Researcher: A binder at this site has to cover exposed hydrophobic side chains while accommodating the charged ones beside them, which are costly to bury without a partner. The target is a short-chain dehydrogenase from Bradyrhizobium, possibly just one domain of it, and the binder is a nanobody.

Target sequence: MSGELRNCNVVITGASAGVGRAAAHRFARAGARVGLIARDADALNDVKGELEGLGGAGFVAPADVSNPDEVFAAADSIVRQFGPIDVWINDAMVTVFSPVWKTSRA

Starting nanobody: QVQLVESGGGLVQAGGSLRLSCAASGFTFPIYYTYWYRQAPGKEREWVAAILKSDGTTEYADSVKGRFTISRDNAKNTVYLQMNSLKPEDTAVYYCYVLSSGAYWGQGTQVTVSA

Structure prediction before any mutation:
Amino acid sequence: MSGELRNCNVVITGASAGVGRAAAHRFARAGARVGLIARDADALNDVKGELEGLGGAGFVAPADVSNPDEVFAAADSIVRQFGPIDVWINDAMVTVFSPVWKTSRA
Amino acid sequence: QVQLVESGGGLVQAGGSLRLSCAASGFTFPIYYTYWYRQAPGKEREWVAAILKSDGTTEYADSVKGRFTISRDNAKNTVYLQMNSLKPEDTAVYYCYVLSSGAYWGQGTQVTVSA
């Protein structure tokens, strides 16, 4: 279980609390690199520290999750830091748009 | 429904040129970012170039700066990678990768540069 997702790049919107924060922990326990998107940068820094303690990595990318331009600019910063996104968890984007998830590691 | 189709790959001698295309269809959200990545045999996939939809800003990996140009034709919903002064080290499968309603990969197109 641990380390199963080494080299797996995950983006989570709404990552500062609730279901998003819990999902971030789950991916980090498996060794993933997690891009953290939410408005509250201080909360995201707390989450990043938690993920590192669980064996994963976090990258803080603050954005107003109701604004798609900000969300995808944050996602671009995560892509630049970690590489292409393998898993996208869209907890907070339901009210803005309905994203379709697809990942590929060729 | 959503599709990314790369084309334009092939065999070329060192110093030659190729133009890759990434044609997008079926997207109901704007495409915010388009990237080109490449993967040589036995190596990890590496970033090559990017173009931002909203202002057309382009960025390049150091290994291709001055030789490769990314561009976009909005009418055709297509992003191009013009590759000049090709080297054997550029041999790889080239993939387009987009951020839209999520993250999407194309199937790849082979580029082979002979010495």
């Amino acid at each position: 279980m641990s380390g199963e997702l080494r080299n797996c790049n995950v983006v989570i919107t709404g990552a500062s609390a609730g279901v998003g924060r819990a999902a971030a922990h789950r991916f980090a326990r498996a060794g993933a690199r997690v891009g953290l998107i939410a408005r509250d940068a201080d909360a995201l820094n707390d989450v990043k520290g938690e993920l590192e303690g669980l064996g994963g990595a976090g990258f803080v990318a603050p954005a107003d999750v109701s604004n798609p331009d900000e969300v995808f600019a944050a996602a671009d910063s995560i892509v630049r830091q970690f590489g292409p996104i393998d898993v996208w968890i869209n907890d907070a984007m339901v009210t803005v748009f309905s994203p379709v998830w697809k990942t590929s590691r060729a | 429904q959503v599709q990314l189709v790369e084309s334009g790959g092939g065999l070329v001698q060192a110093g030659g040129s190729l133009r890759l295309s990434c044609a997008a269809s079926g997207f109901t959200f704007p495409i915010y970012y388009t990237y080109w990545y490449r993967q040589a045999p036995g190596k990890e996939r590496e970033w090559v170039a990017a173009i931002l939809k909203s202002d057309g800003t382009t960025e390049y990996a150091d290994s291709v700066k001055g030789r490769f140009t990314i561009s976009r034709d909005n009418a055709k919903n297509t992003v191009y990678l013009q590759m000049n002064s090709l080297k054997p080290e550029d041999t790889a499968v080239y993939y387009c990768y987009v951020l839209s309603s999520g993250a999407y990969w194309g199937q790849g197109t082979q580029v082979t540069v002979s010495a």

How do they meet?

Modeller: All the structures and binding effects here are computed, and none of these nanobodies has been made or measured. Numbering is sequential along each chain, with no antibody scheme. The binder's CDR loops meet a helix bearing the target's F72, D76, V79 and R80, while binder framework residues Y37 and W105 rest against P84 in the following target loop. Each variant is compared with its parent, the best design so far.

Researcher: What does Y33S do? In CDR1, the tyrosine lies against the target's F72, A73 and D76.

Modeller: Predicted binding is about the same, so the parent stays. Serine gives up the ring's packing but hydrogen-bonds to target D76, which may compensate. Binder Y32 also loses touch with target D69, and binder Y97 with target V79.

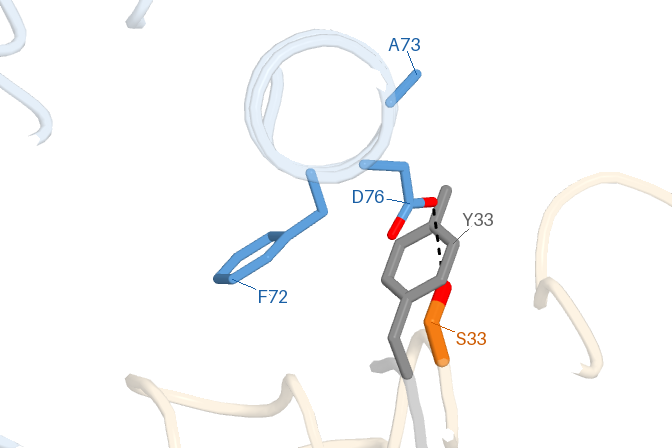
Y33S, with the old side chain in gray, the new one in orange and target residues F72, A73 and D76 in blue. In every panel, a dashed line is a polar contact in that particular model; a bond that most other predictions lack is treated as absent in the text.

Researcher: And F29Q/Y32H, also in CDR1? F29 touches the target's F97, and Y32 its D69 and F72.

Modeller: The predicted effect is neutral, and neither substitution is kept. Q29 finds no lasting partner, while H32 still meets target F72. The contacts with target F97 and D69 seem to contribute little.

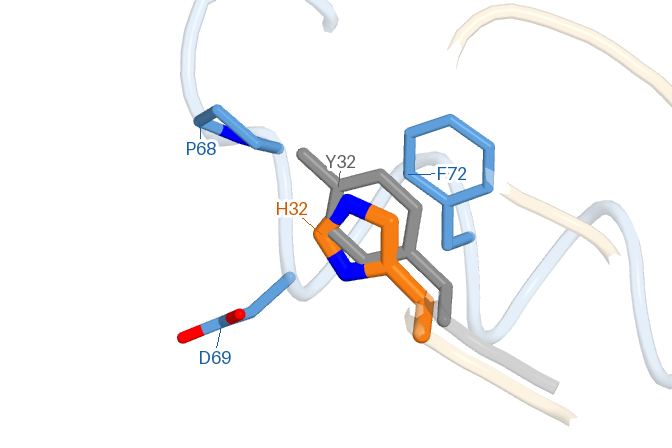
Y32H beside target P68, D69 and F72.

Researcher: What about F29G alone, removing the ring that meets target F97?

Modeller: Predicted binding is essentially unchanged, and the parent stays. Glycine makes no persistent contact, which supports the idea that this ring is dispensable.

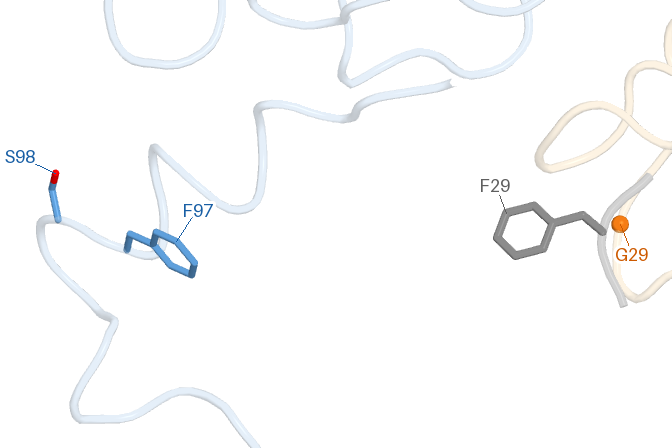
F29G with target F97 and S98.

Researcher: In CDR3, S101 only grazes the target's F72 and F97. What happens with S101W?

Modeller: Predicted binding is much stronger, and this becomes the parent. The pose shifts, with the indole against target P68, V71 and F72 and the residue's backbone hydrogen-bonded to target N90. Binder A103 gains contact with target I85, while binder Y32, Y33 and Y97 lose target D69, A73 and V79, respectively. The large ring probably buries a hydrophobic patch that serine is too small to cover.

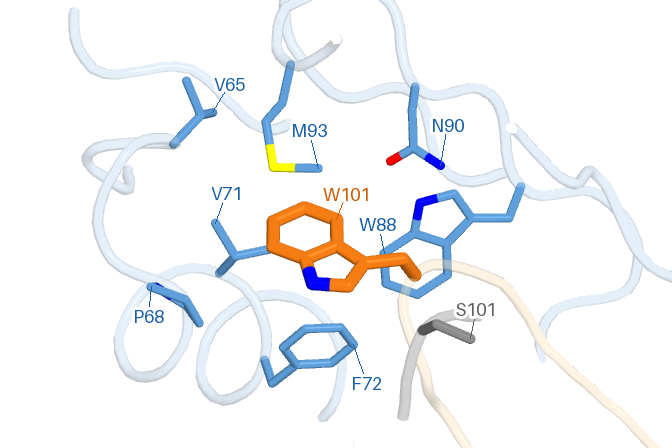
S101W among target V65, P68, V71, F72, W88, N90 and M93.

Researcher: E59 in CDR2 forms a salt bridge with target R80. How does E59Y fare?

Modeller: The predicted effect is strongly negative, so E59 stays. The variant has no reliable pose. Tyrosine is bulkier and uncharged, so losing the charge pairing with arginine is a likely cause.

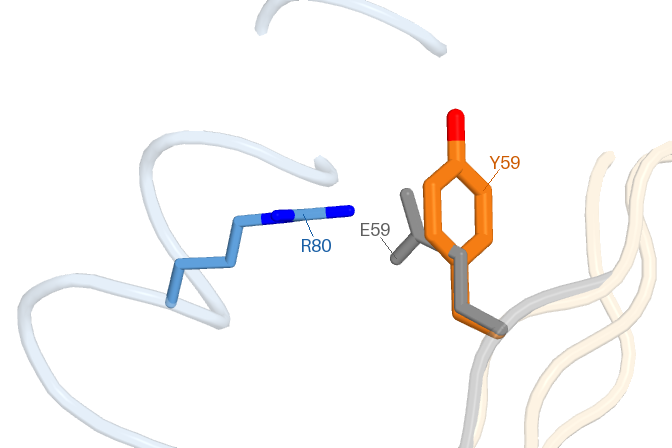
E59Y near target R80, with the variant laid onto the parent's pose.

Researcher: And D55G? This CDR2 aspartate has no consistent contact with the target.

Modeller: Predicted binding is stronger, and D55G joins S101W in the parent. Glycine has no consistent partner either, so contacts don't explain the gain. It might ease a turn in the loop or remove an unfavorable charge.

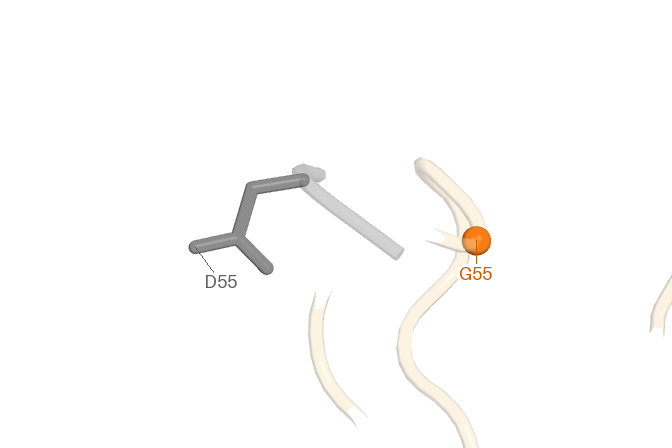
D55G, with the old binder laid onto the new pose and no target residue close enough to draw.

Researcher: Binder Y32 now rests against target P68 and F72. What does Y32R do?

Modeller: It leaves predicted binding about level and is not carried forward. R32 forms a salt bridge with target D69. Binder Y33 regains target A73, binder L99 trades target F72 for V79, and binder Y35 loses V79. The new charge pair may only offset the packing given up.

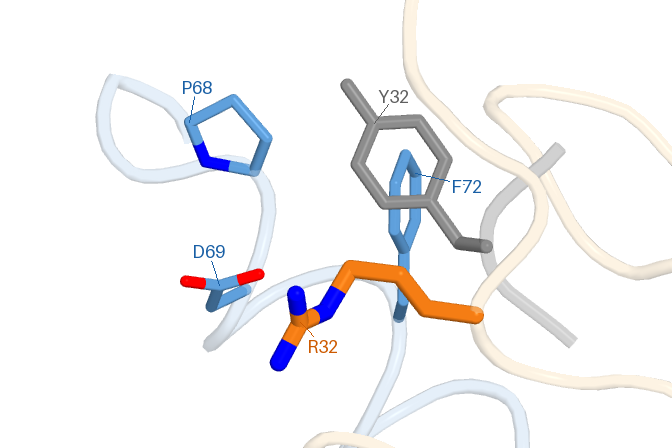
Y32R beside target P68, D69 and F72.

Researcher: What of Y33M/G102T? Y33 contacts target F72 and D76, while G102 in CDR3 just brushes target W88.

Modeller: Predicted binding is far weaker, and the pair is dropped. No dependable pose emerges. Since position 33 tolerates serine in the starting design, threonine crowding or distorting CDR3 is plausible, but neither substitution is isolated.

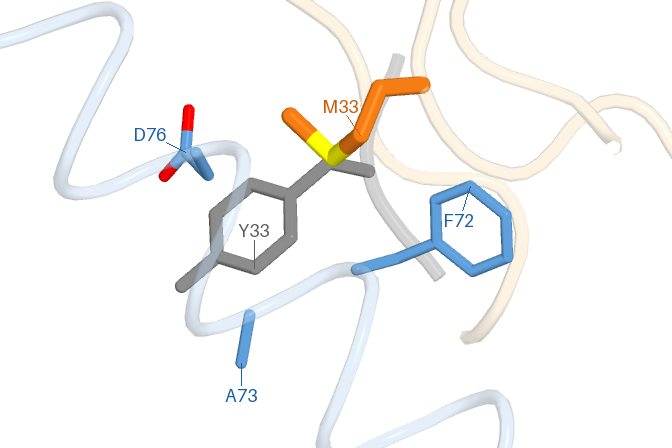
Y33M with target F72, A73 and D76.

Researcher: And Y32F/Y97V? Y32 meets target P68 and F72. Binder Y97, in CDR3, lies against target P84 and hydrogen-bonds to the backbone of target I85.

Modeller: This pair has a large negative predicted effect, so the parent stays. The binder cannot be placed with confidence. Y32F removes only a hydroxyl, whereas Y97V removes both ring and hydroxyl, making it the likelier cause, though this variant cannot separate them.

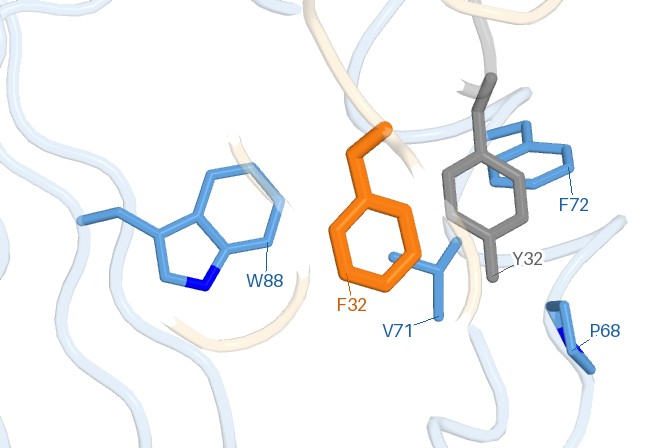
Y32F with target P68, V71, F72 and W88.

Researcher: What happens on reverting W101S? The tryptophan covers target P68, V71 and F72, with its backbone bonded to target N90.

Modeller: Predicted binding becomes much weaker, so W101 is retained. The pose shifts and serine merely skims target V100, although binder Y33 picks up target A73. The indole's packing appears to matter with D55G present too.

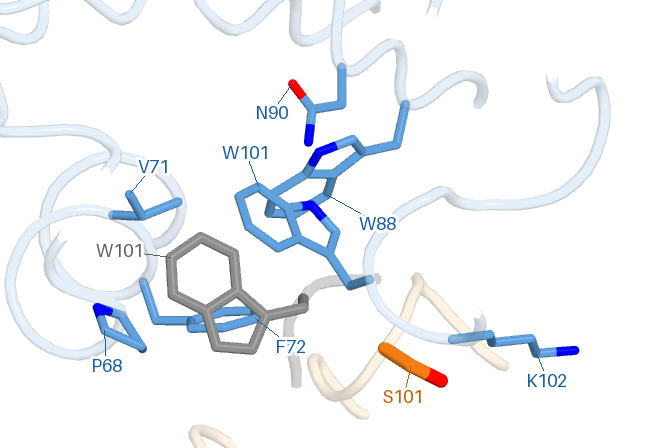
Binder W101S with the target's P68, V71, F72, W88, N90, W101 and K102.

Researcher: How about Y32V/E59Q, changing the ring against target P68 and F72 and the salt bridge to target R80?

Modeller: The predicted effect is strongly negative, and neither is kept. In a shifted pose, V32 retains only target F72, binder L99 loses that same residue, and Q59 hydrogen-bonds to target R80. A neutral amide may be a poor replacement for the carboxylate, consistent with E59Y, but valine could share the blame.

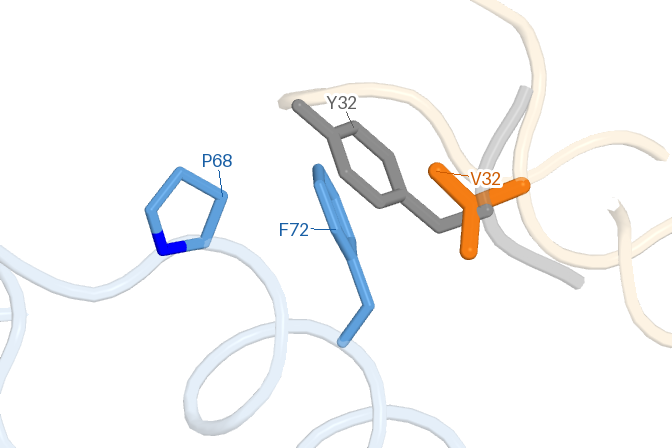
Y32V beside target P68 and F72.

Researcher: In CDR3, L99 touches target F72 and W88, and A103 touches target I85. What does L99T/A103W do?

Modeller: It makes predicted binding far weaker, and the parent stands. The pose is too uncertain to assign contacts. Threonine offers less hydrophobic surface, and tryptophan may not fit where alanine does; either could be responsible.

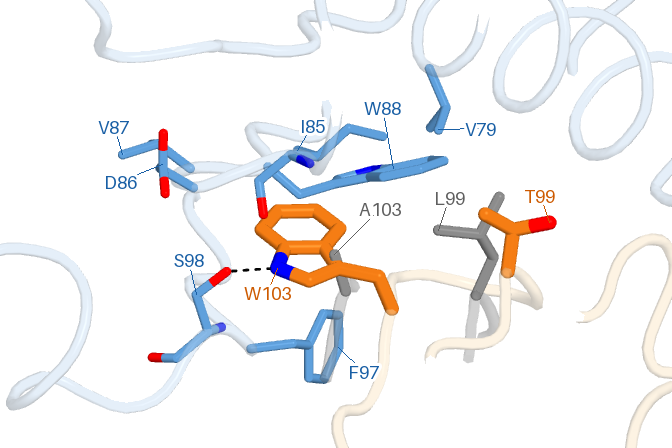
L99T/A103W among target V79, I85, D86, V87, W88, F97 and S98.

Researcher: And Y97L, replacing the tyrosine that meets target P84 and bonds to the I85 backbone?

Modeller: Much weaker binding is predicted, so Y97 stays. There is no trustworthy pose. Leucine is hydrophobic but has neither a flat ring nor a hydroxyl, suggesting that hydrophobicity alone is insufficient here.

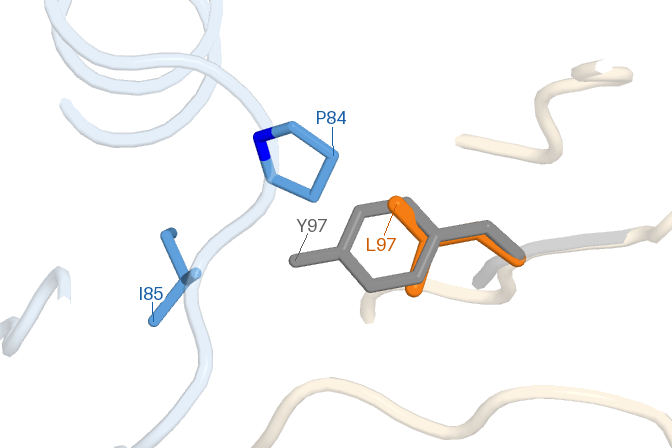
Y97L near target P84 and I85, with the variant laid onto the parent's pose.

Researcher: What about Y35R/S100A? Y35 in CDR1 hydrogen-bonds to target D76 and leans on V79, while S100 in CDR3 hardly reaches target F72.

Modeller: The predicted effect is large and negative, and the pair is discarded. The binder shifts, leaving R35 in faint contact with target P84 and A100 without a stable partner. Binder W101 gains target M93, but binder Y33 loses target F72. Losing Y35's combined polar and nonpolar fit is a plausible cause, though S100A may contribute.

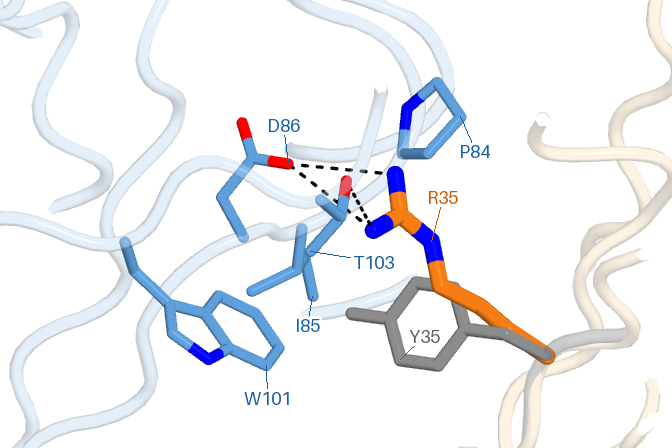
Y35R with target P84, I85, D86, W101 and T103, the old binder laid onto the new pose.

Researcher: And Y35I/E59Y, where the old residues engage target D76, V79 and R80?

Modeller: Predicted binding is far weaker, leaving the parent in place. No reliable pose is found. E59Y alone is already very damaging in the predictions, so this says little about isoleucine at position 35.

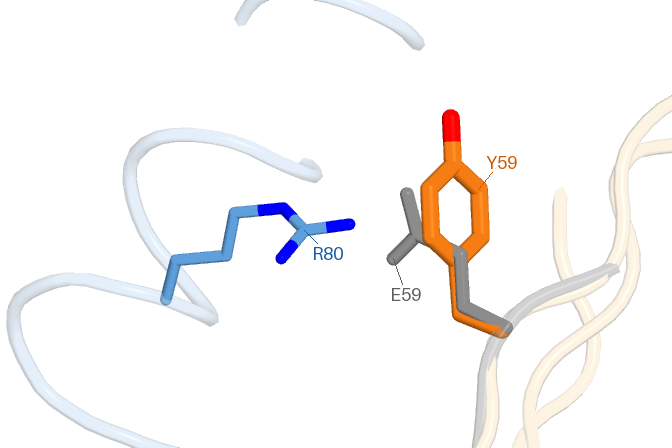
E59Y near target R80, with the double variant laid onto the parent's pose.

Researcher: What does Y97V do by itself, at the contact with target P84 and I85?

Modeller: Its predicted effect is strongly negative, and it is not kept. The pose is again uncertain. This substitution suffices to account for the Y32F/Y97V result and, like Y97L, suggests a need for the ring, its hydrogen bond or both.

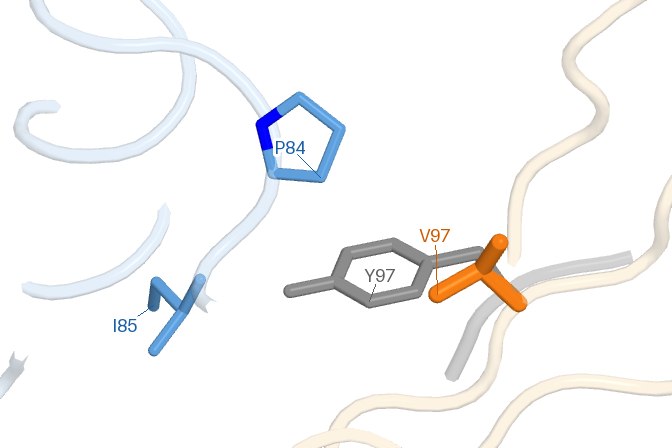
Y97V near target P84 and I85, with the variant laid onto the parent's pose.

Researcher: How does L99Y/G102K fare? L99 sits against target F72 and W88, and G102 lightly touches W88.

Modeller: Predicted binding is much weaker, so both are dropped. No convincing pose results. Both substitutions add bulk near target W88, and lysine adds charge, so crowding or charge burial may be involved.

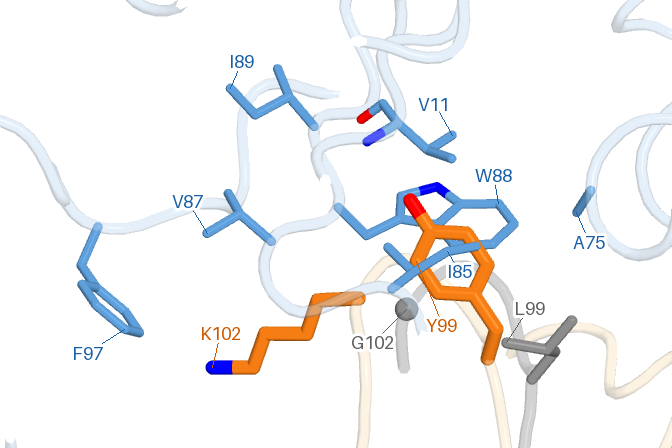
L99Y/G102K among target V11, A75, I85, V87, W88, I89 and F97.

Researcher: And Y33R/L52I? Y33 lies against target F72 and D76, while L52 in CDR2 has no regular target contact.

Modeller: The predicted effect is positive, and both are carried forward. The pose shifts, with R33 lying against target F72 and hydrogen-bonding to its backbone; I52 still has no regular partner. Binder L99 gains target I85, while binder E59 comes near the like charge of target D76. Arginine may suit this spot by combining a long nonpolar stem with a hydrogen-bonding tip, but the gain belongs to the pair.

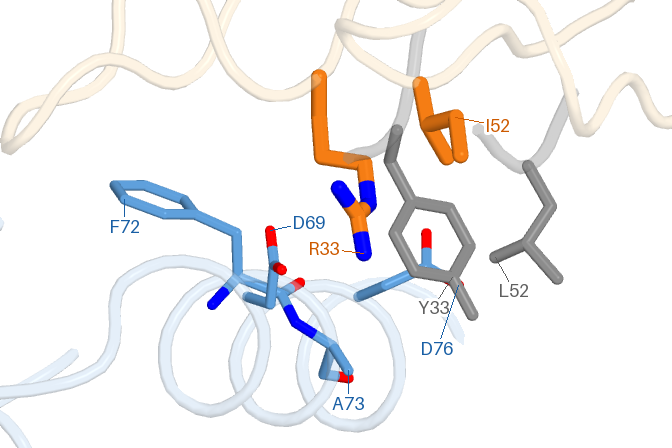
Y33R/L52I with target D69, F72, A73 and D76.

Researcher: Which design is best overall?

Modeller: The one carrying Y33R/L52I/D55G/S101W. Its predicted binding is much stronger than the starting nanobody's, and its interface is modelled with confidence.

Final sequence: QVQLVESGGGLVQAGGSLRLSCAASGFTFPIYRTYWYRQAPGKEREWVAAIIKSGGTTEYADSVKGRFTISRDNAKNTVYLQMNSLKPEDTAVYYCYVLSWGAYWGQGTQVTVSA

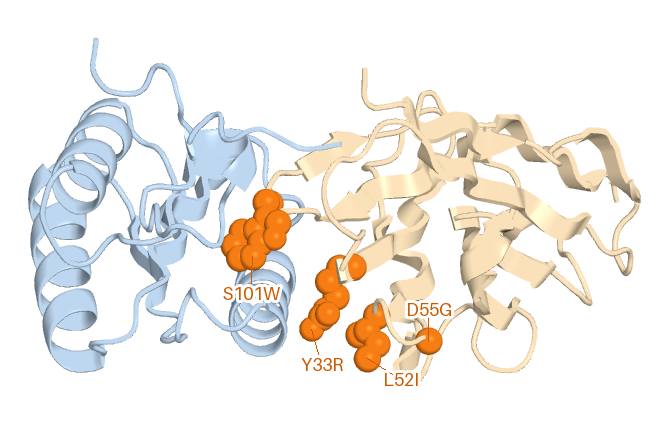
The whole final complex, with the target in pale blue, the binder in pale orange and the side chains that differ from the start as orange spheres.

Researcher: So what does this target want from a binder?

Modeller: The predictions favor hydrophobic coverage with well-placed polar partners. The clearest preferences are tryptophan at binder position 101 over target P68, V71 and F72, tyrosine at 97 against target P84 and the I85 backbone, and glutamate at 59 facing target R80.

Paired substitutions give less direct support for keeping binder Y35 against target D76 and V79, binder L99 among target F72, I85 and W88, and small residues at binder positions 102 and 103. Framework Y37 and W105 also touch target P84, but are never varied. Glycine at binder position 55 and the R33/I52 pair are favored, while position 29 needs no ring in the starting design and position 32 tolerates histidine or arginine.

The predictions argue against shrinking binder W101 to serine, putting an aliphatic residue at 97, removing the charge at 59 or crowding CDR3 where it meets target I85 and W88.